Reading mutations in an antibody against a DUF6894 protein

The antibody Fv in these designs covers a mixed surface on its target, a DUF6894 domain-containing protein: one face of a helix, parts of the neighbouring strands, and a loop that carries both hydrophobic and charged side chains. All structures and binding effects described here come from computation, with nothing measured.

Target sequence: MTQVFFHCSNDDEILIDRRGTSVCDLSEARDHATRVMHALISAETEEDWRDWVLHVADDLDEEIFAVPFSSVLGPMH

Starting antibody: VH: QVQLQQWGAGLLKPSETLSLTCAVYGGSFVVVYLSWIRQPPGKGLEWIGEIDFSGITNYNPSLKSRVTMSVDTSKNQFSLKVSSVTAADTAVYFCARADMIGIDSLVWGKGTTVTVSS VL: QSVLTQPPSASGTPGQRVSISCSGSSSNIGAFDVWWYQQLPGTAPKLLIFGNNQRPSGVPDRFSGSKSGTSASLAISGLRSEDEADYYCAATPSDSNMDVFGTGTKVTVL

Here is the predicted structure of the unmutated complex.
């Protein structure tokens, strides 16, 4: 297991994950990232999440991968 | 400021089920981790378990067979049940809340004393 | 279950420096962040240090944390009578997603 951090940002703001999460592999990290994005989108309905990115980083703040919030948002109708 | 208020029955007989509730005021239930910790009289802290914002639970293996945690998001509350209690379950029980983003929201309740008669 | 071992007690006079060790293993302290909690008599624990060495807002800079290998340390410089409390380290073992608390250290101000 490895501790990873789920930071969220757009051009103007950053939400820094100060807790971290233990994950066994990248698949688990991606599943957790998806759950974080869904929770934020559901709770902050007035925020336009389409230009936000979730960055998964290690304890040295080196990025492992990034996921755009648009990846969990449906097509625009 | 985030505040926790906890309650539940403080005096139990052996074999009964301990049931405690914790309410969260002034904070969200977004990307949070909700925990219970206990402290027997004059002893150290023992982590019981946590439930996260997705409903995923993690329990202390030594207690897992007897522990259930749940969340009521409509009331901003979370709960602990410990079945089949014995005198060894006598402790002060604390609820705690950690927000993934805000360290200032890592907050503990004031504790509930639970006594299991011998 | 993993064990984080602390000395049962530590003491100092006002103004002195007191250090508290937290001994673990490569599967907990060696792999994961260490947290420290202060528990004043009759109260709930309070977060003192997170991320091995970071202080939350409102925690004085005379409290400092460090980690080396499989061991962590909390230092209290400029010891004051209000620092008389129990102190606990905590970490998450790599083989489970549960928090483990250290055995606790009672700090006495002489």
């Amino acid at each position: 297991m490895t501790q990873v951090f789920f930071h969220c940002s757009n051009d103007d703001e950053i939400l820094i994950d100060r807790r971290g999460t233990s994950v066994c592999d990248l698949s688990e990290a991606r599943d957790h990232a998806t759950r974080v994005m869904h929770a934020l989108i559901s709770a902050e309905t007035e925020e336009d999440w389409r230009d936000w990115v979730l960055h998964v980083a290690d304890d040295l703040d080196e990025e492992i991968f990034a996921v755009p919030f648009s990846s969990v948002l449906g097509p625009m109708h | 400021q985030v505040q926790l208020q906890q309650w539940g029955a403080g005096l139990l007989k052996p074999s009964e089920t301990l049931s405690l509730t914790c309410a969260v005021y002034g904070g969200s239930f977004v990307v949070v981790y909700l925990s219970w910790i206990r402290q027997p009289p004059g002893k150290g802290l023992e982590w019981i378990g946590e439930i996260d914002f997705s409903g995923i639970t993690n329990y202390n293996p030594s207690l897992k067979s007897r522990v259930t945690m749940s969340v009521d998001t409509s009331k901003n509350q979370f709960s602990l049940k410990v079945s089949s209690v014995t005198a060894a379950d006598t402790a002060v029980y604390f609820c705690a809340r950690a927000d993934m983003i805000g360290i200032d929201s890592l907050v503990w309740g004031k504790g509930t004393t639970v006594t299991v008669s011998s | 279950q993993s064990v984080l071992t602390q000395p049962p007690s530590a003491s100092g006079t006002p103004g002195q420096r007191v250090s508290i060790s937290c001994s673990g293993s490569s599967s907990n302290i060696g792999a994961f962040d260490v947290w420290w909690y202060q528990q004043l008599p009759g109260t709930a624990p309070k977060l003192l240090i997170f991320g091995n060495n970071q202080r939350p807002s409102g925690v004085p800079d005379r409290f400092s944390g460090s980690k080396s290998g499989t061991s962590a340390s909390l230092a209290i410089s400029g010891l004051r009578s209000e620092d008389e409390a129990d102190y606990y380290c905590a970490a998450t073992p790599s083989d489970s997603n549960m928090d483990v608390f250290g055995t606790g250290t009672k700090v006495t101000v002489l």

The helix presents His32, Arg35, Val36, Ala39 and Leu40, and the loop includes Leu15 through Arg19. Numbering runs sequentially along each chain and follows no antibody scheme. Binder residues are labelled heavy or light, and unlabelled numbered residues belong to the target. Each design is built on and compared with the incumbent, the best design so far, which is initially the starting antibody.

Q: What is the expected binding outcome of heavy p.Tyr33Thr?

A: Predicted binding is greatly diminished. The tyrosine in CDR-H1 lies against Arg19 and hydrogen-bonds to His32. Threonine is probably too short to do either job, although this design cannot be placed reliably on the target.

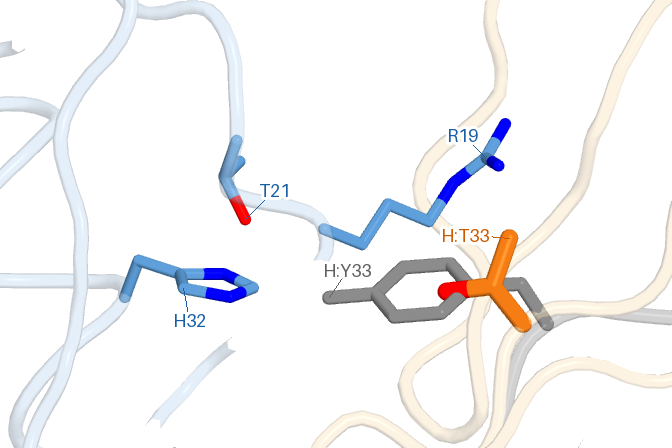
Heavy p.Tyr33Thr near target Arg19, Thr21 and His32, with the old side chain in gray, the new in orange and the target's residues in blue. Dashes in these pictures mark polar contacts in a single prediction; some don't hold up in repeat predictions, and the text doesn't count them.

Q: A colleague asks how heavy p.Ile103Tyr compares with the incumbent. What is your opinion?

A: It is predicted to bind far more poorly. The CDR-H3 isoleucine rests against Arg18. A bulkier ring may not fit there, but the variant gives no dependable model of the complex in which to check.

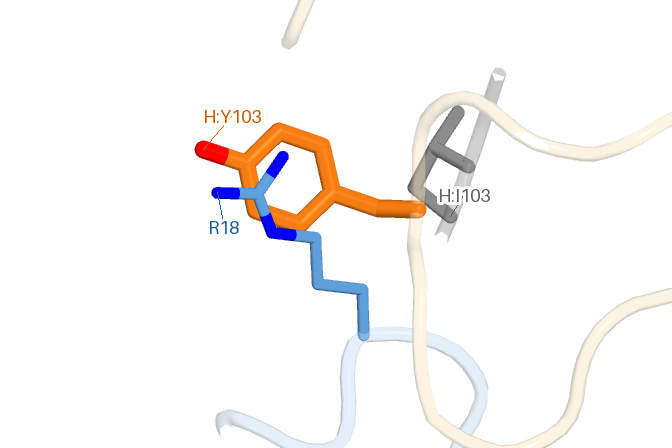
Heavy p.Ile103Tyr, overlaid on the incumbent's pose, beside target Arg18.

Q: What would you expect from light p.Phe50Glu?

A: Expect weaker binding. This framework phenylalanine also leans on Arg18. Glutamate could in principle pair with arginine, but the result suggests that a broad ring serves better here. Where the glutamate would sit is uncertain.

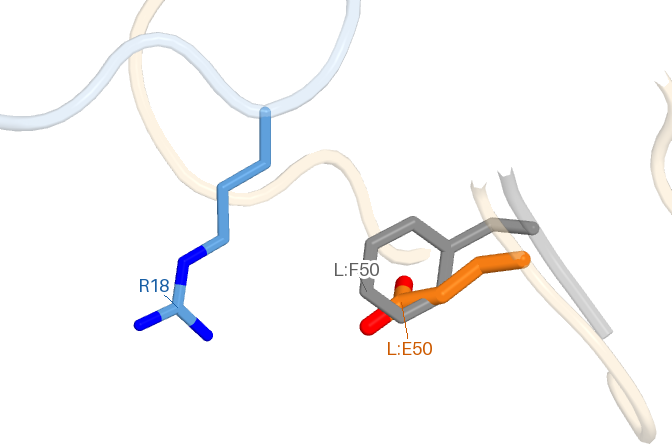
Light p.Phe50Glu, overlaid on the incumbent's pose, beside target Arg18.

Q: If heavy p.Met100Val were the only difference, would binding stay the same?

A: No, it is predicted to decrease. The CDR-H3 methionine touches Asp17 and Val36, while its backbone hydrogen-bonds to the backbone of Arg18. Short, branched valine may be unable to span loop and helix, though its model is too uncertain to show this.

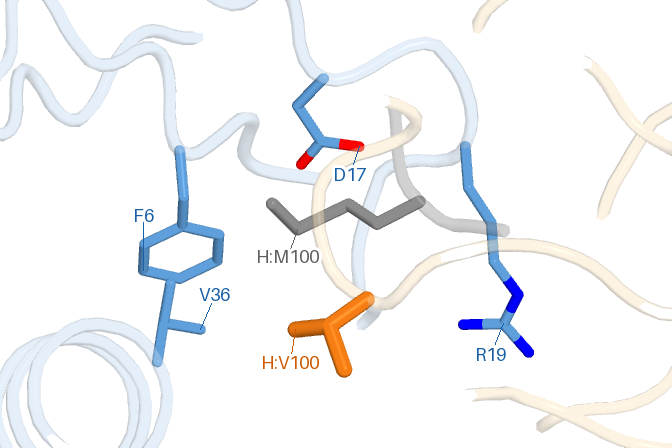
Heavy p.Met100Val with target Phe6, Asp17, Arg19 and Val36.

Q: What is the expected outcome of heavy p.Ile101Phe?

A: Predicted binding improves greatly, and this design becomes the incumbent. Isoleucine at this CDR-H3 position meets only Leu15. Phenylalanine keeps that contact and reaches Cys8, Ile16, Asp17 and Leu40, while heavy Met100 picks up Phe6. The ring appears to fill a largely hydrophobic space where strand, loop and helix meet.

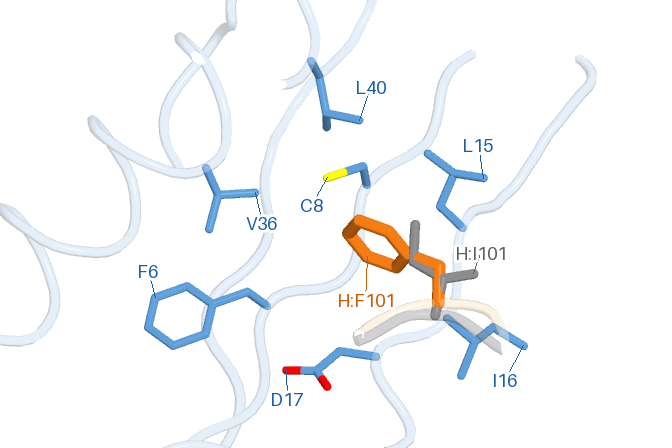
Heavy p.Ile101Phe among target Cys8, Leu15, Ile16, Asp17 and Leu40.

Q: My colleague wonders where heavy p.Tyr33Trp stands against the incumbent. What do you think?

A: It is predicted to bind more poorly. Tryptophan still lies against Arg19 but gives up the hydrogen bond to His32. Taken with the threonine result, this suggests that the site suits tyrosine's particular shape and hydroxyl placement.

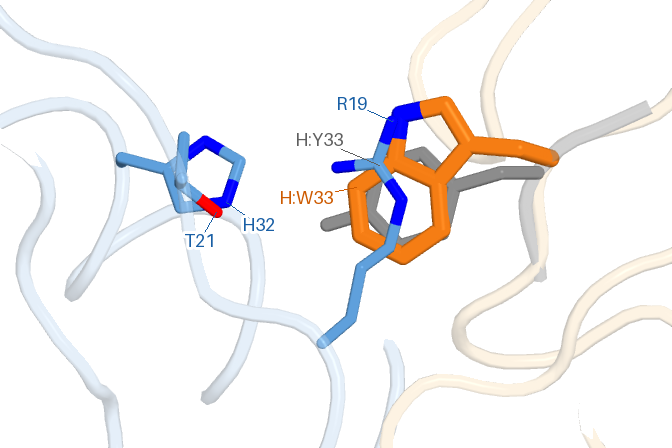
Heavy p.Tyr33Trp near target Arg19, Thr21 and His32.

Q: What would you expect if heavy p.Phe101Ala were applied?

A: Expect much weaker binding. The ring's contacts with Cys8, Leu40 and the loop give way to a faint brush with Ile16 and Arg18, and heavy Met100 loses Phe6. A lone methyl group probably leaves the space mostly empty.

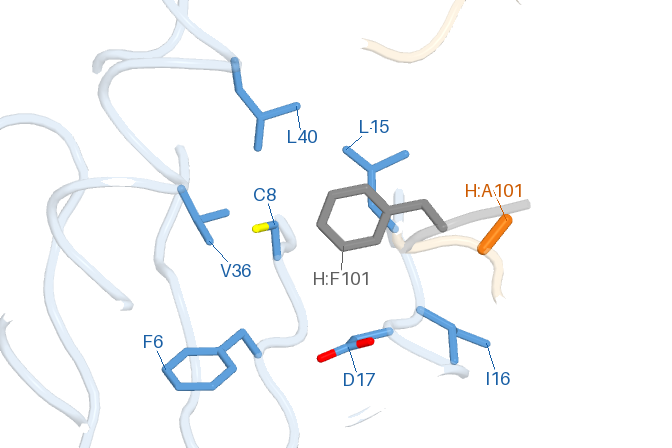
Heavy p.Phe101Ala among target Phe6, Cys8, Leu15, Ile16 and Leu40.

Q: With light p.Ala31Lys as the only difference, would binding stay the same?

A: Yes, roughly, according to the prediction. The CDR-L1 alanine only grazes Asp59, and lysine grazes Asp59 and Met1 without forming a salt bridge. Light Asn97 gains contact with Ser22, including a hydrogen bond, while light Phe32 loses Thr2. The position seems peripheral, and the mutation is not kept.

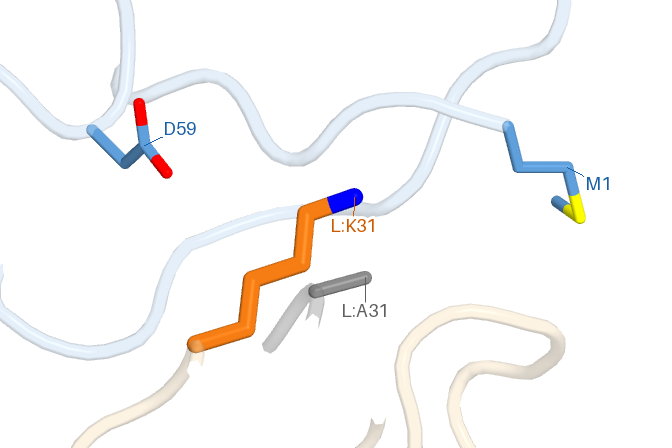
Light p.Ala31Lys near target Met1 and Asp59.

Q: What is the expected binding outcome of light p.Asp99Thr?

A: Predicted binding improves, and the mutation joins heavy p.Ile101Phe in the incumbent. Neither residue at this CDR-L3 position makes a lasting contact with the target. Elsewhere, light Pro93 gains Gly20 and Thr21 and light Asp33 settles against Gln3, while heavy Val31 loses Val36 and heavy Tyr33 loses its bond to His32. The benefit may be indirect, through the shape of CDR-L3.

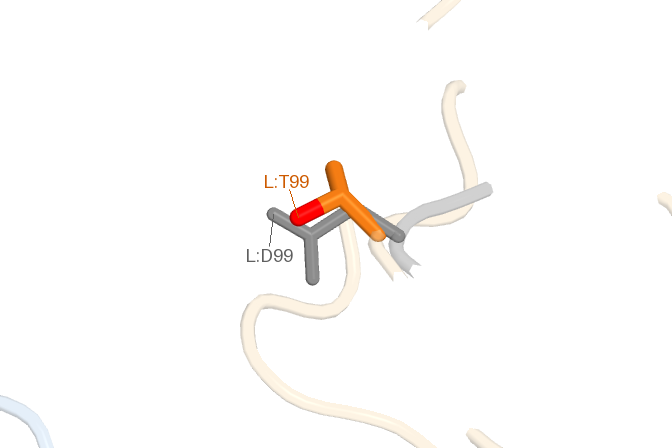
Light p.Asp99Thr, with no target residue close enough to draw.

Q: A colleague asks whether light p.Phe32Leu binds better, worse or comparably. Your view?

A: Worse, by prediction. The CDR-L1 phenylalanine covers Met1, Thr2, Gln3 and Ser22, whereas leucine keeps only Gln3. Light Asp33 also loses its packing and backbone hydrogen bond with Gln3, and light Pro93 loses Ser22. A flat ring probably covers the target's N-terminal patch more fully.

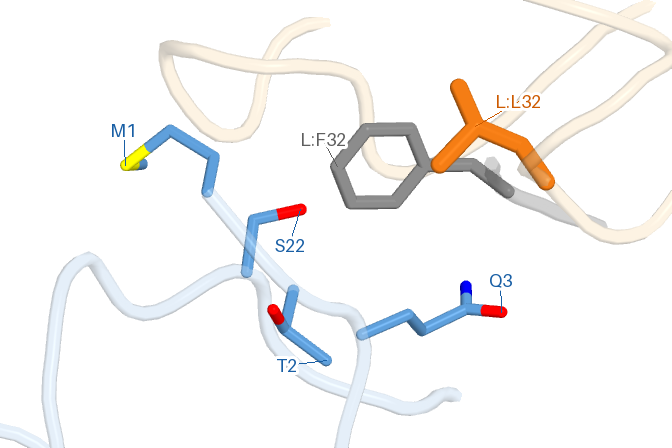
Light p.Phe32Leu beside target Met1, Thr2, Gln3 and Ser22.

Q: What would you expect from heavy p.Phe53Val?

A: Expect much weaker binding. This CDR-H2 ring lies along the helix, across His32, Arg35, Val36 and Ala39. Valine holds none of them, probably for lack of reach. Heavy Ser54 also loses Arg35, and some light chain contacts with Gln3 and Ser22 disappear.

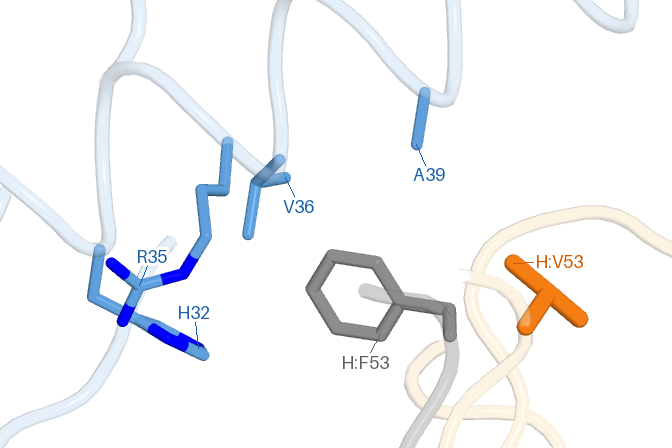
Heavy p.Phe53Val with target His32, Arg35, Val36 and Ala39.

Q: If heavy p.Met100Thr were the only difference, would binding stay the same?

A: No, it is predicted to fall sharply. Threonine retains Asp17 and the backbone bond to Arg18 but no longer reaches Val36. Heavy Val31 picks up Val36, while contacts elsewhere with Arg35, Met1 and Ser22 are lost. As with valine, a short, branched side chain seems a poor substitute for methionine.

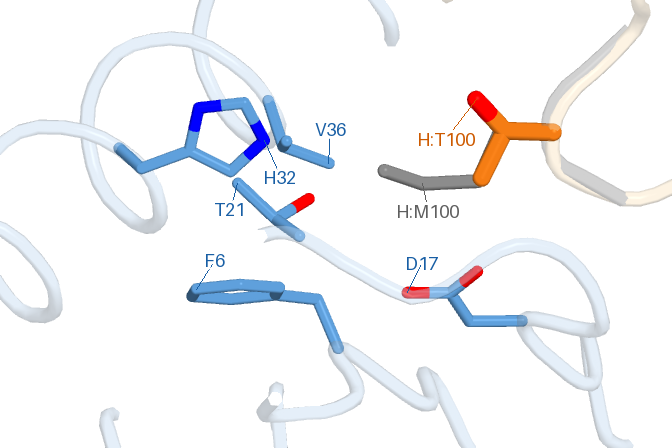
Heavy p.Met100Thr with target Phe6, Asp17, His32 and Val36.

Q: What is the expected outcome of light p.Phe32Thr?

A: Predicted binding is diminished. Like leucine, threonine keeps Gln3 and lets go of Met1, Thr2 and Ser22, and light Asp33 again loses its hold on Gln3. A new backbone hydrogen bond from light Ser96 to Ser22 apparently does not make up for the ring.

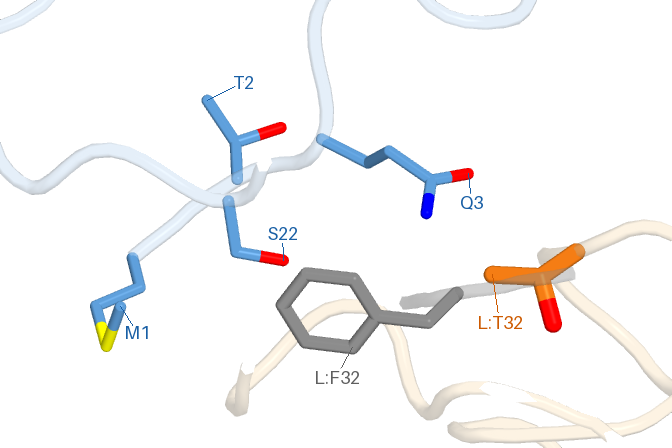
Light p.Phe32Thr beside target Met1, Thr2, Gln3 and Ser22.

Q: My colleague would value your opinion on heavy p.Met100Tyr. How does it compare?

A: It is predicted to bind more poorly than the incumbent. Tyrosine reaches both Asp17 and Val36 and adds a hydrogen bond to His32, but the backbone bond to Arg18 is gone and several other contacts shift. The rigid ring may displace a backbone that flexible methionine leaves in place.

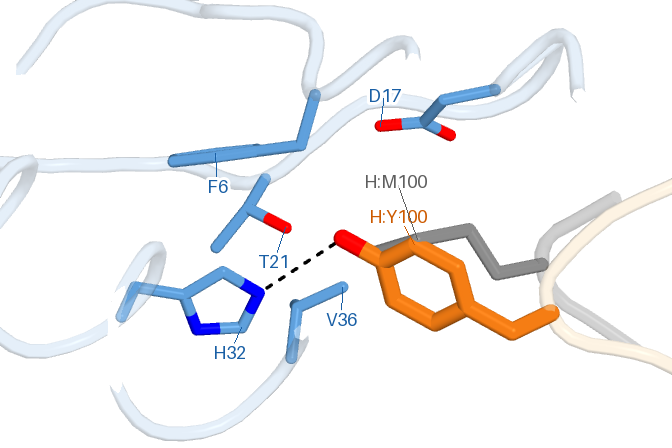
Heavy p.Met100Tyr with target Phe6, Asp17, His32 and Val36.

Q: What would you expect if heavy p.Gly102Asp were applied?

A: Expect stronger binding, which makes this design the incumbent. Neither glycine nor aspartate consistently touches the target. Neighbouring heavy Phe101 gains Val36, while light Pro93 and light Ser94 lose contacts with Ser22. Replacing glycine may stiffen CDR-H3, but the contacts alone do not explain the gain.

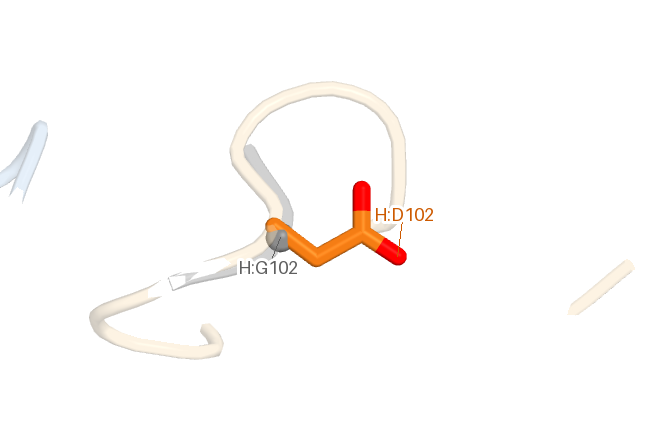
Heavy p.Gly102Asp, with no target residue close enough to draw.

Q: If light p.Phe32Leu were the only difference from this new incumbent, would binding stay the same?

A: Yes, predicted binding is about the same, and the incumbent stays. Leucine again keeps only Gln3 among the ring's contacts. This time light Asp33 loses its packing against Gln3 without also losing the backbone bond. The cost of a mutation evidently can depend on the rest of the design.

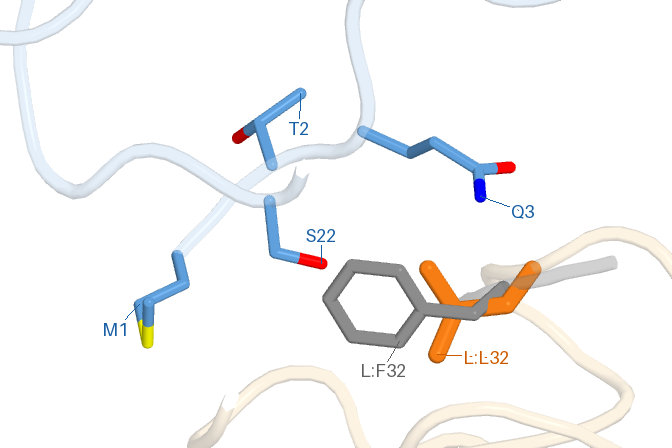
Light p.Phe32Leu with target Met1, Thr2, Gln3 and Ser22.

Q: What is the expected binding outcome of light p.Thr92Ser?

A: Predicted binding is essentially unchanged, and the mutation is not kept. The CDR-L3 threonine just brushes Ser22, and serine makes no lasting contact. Light Asp33 loses both its packing and its backbone bond with Gln3, which suggests that neither is decisive here.

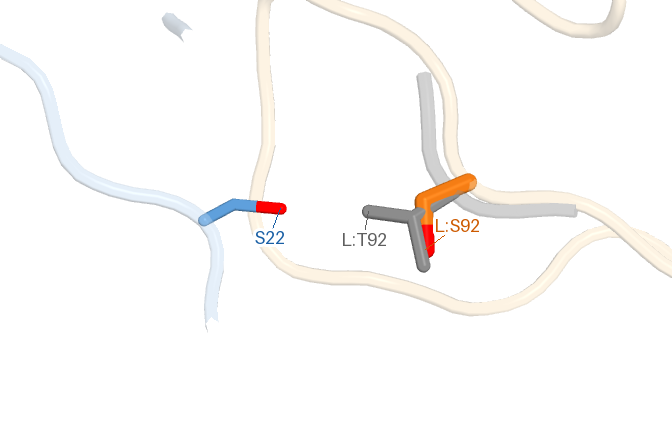
Light p.Thr92Ser near target Ser22.

The best design overall is heavy p.Ile101Phe + heavy p.Gly102Asp + light p.Asp99Thr. It is predicted to bind far better than the start, with a confidently modelled interface.

Final antibody: VH: QVQLQQWGAGLLKPSETLSLTCAVYGGSFVVVYLSWIRQPPGKGLEWIGEIDFSGITNYNPSLKSRVTMSVDTSKNQFSLKVSSVTAADTAVYFCARADMFDIDSLVWGKGTTVTVSS VL: QSVLTQPPSASGTPGQRVSISCSGSSSNIGAFDVWWYQQLPGTAPKLLIFGNNQRPSGVPDRFSGSKSGTSASLAISGLRSEDEADYYCAATPSDSNMTVFGTGTKVTVL

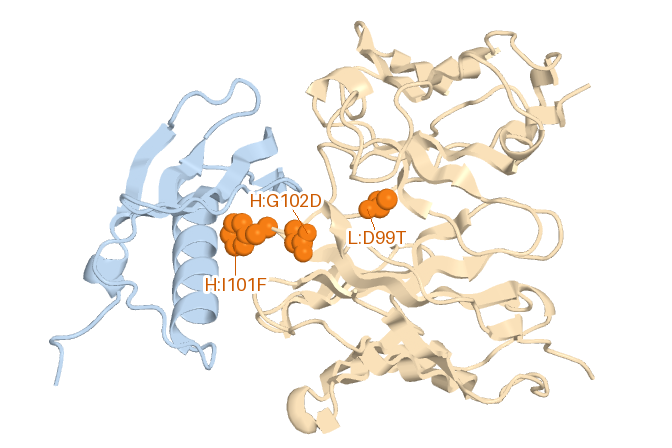
The whole final complex, with the target in pale blue, the binder in pale orange and the side chains that differ from the start as orange spheres.

Against this target, the predictions favor large hydrophobic side chains on the helix and in the space beside it. Phenylalanine suits heavy 101, between Cys8, Leu15 and Leu40, and also heavy 53, along the helix face. Heavy 100 does best with long, flexible methionine, which reaches Val36 while keeping the backbone bond to Arg18.

Around the target's loop arginines, they favor heavy Tyr33 against Arg19, and heavy Ile103 and light Phe50 against Arg18. Heavy Glu50 forms a salt bridge with Arg19, though no design tests it. Phenylalanine is the safest choice at light 32, even if leucine is tolerated in the final background. Aspartate at heavy 102 and threonine at light 99 help without steady contacts of their own.

The predictions argue against shortening the side chains at heavy 33, 53, 100 or 101, putting larger aromatic residues at heavy 33, 100 or 103, and trading the ring at light 50 for a negative charge simply because an arginine is near.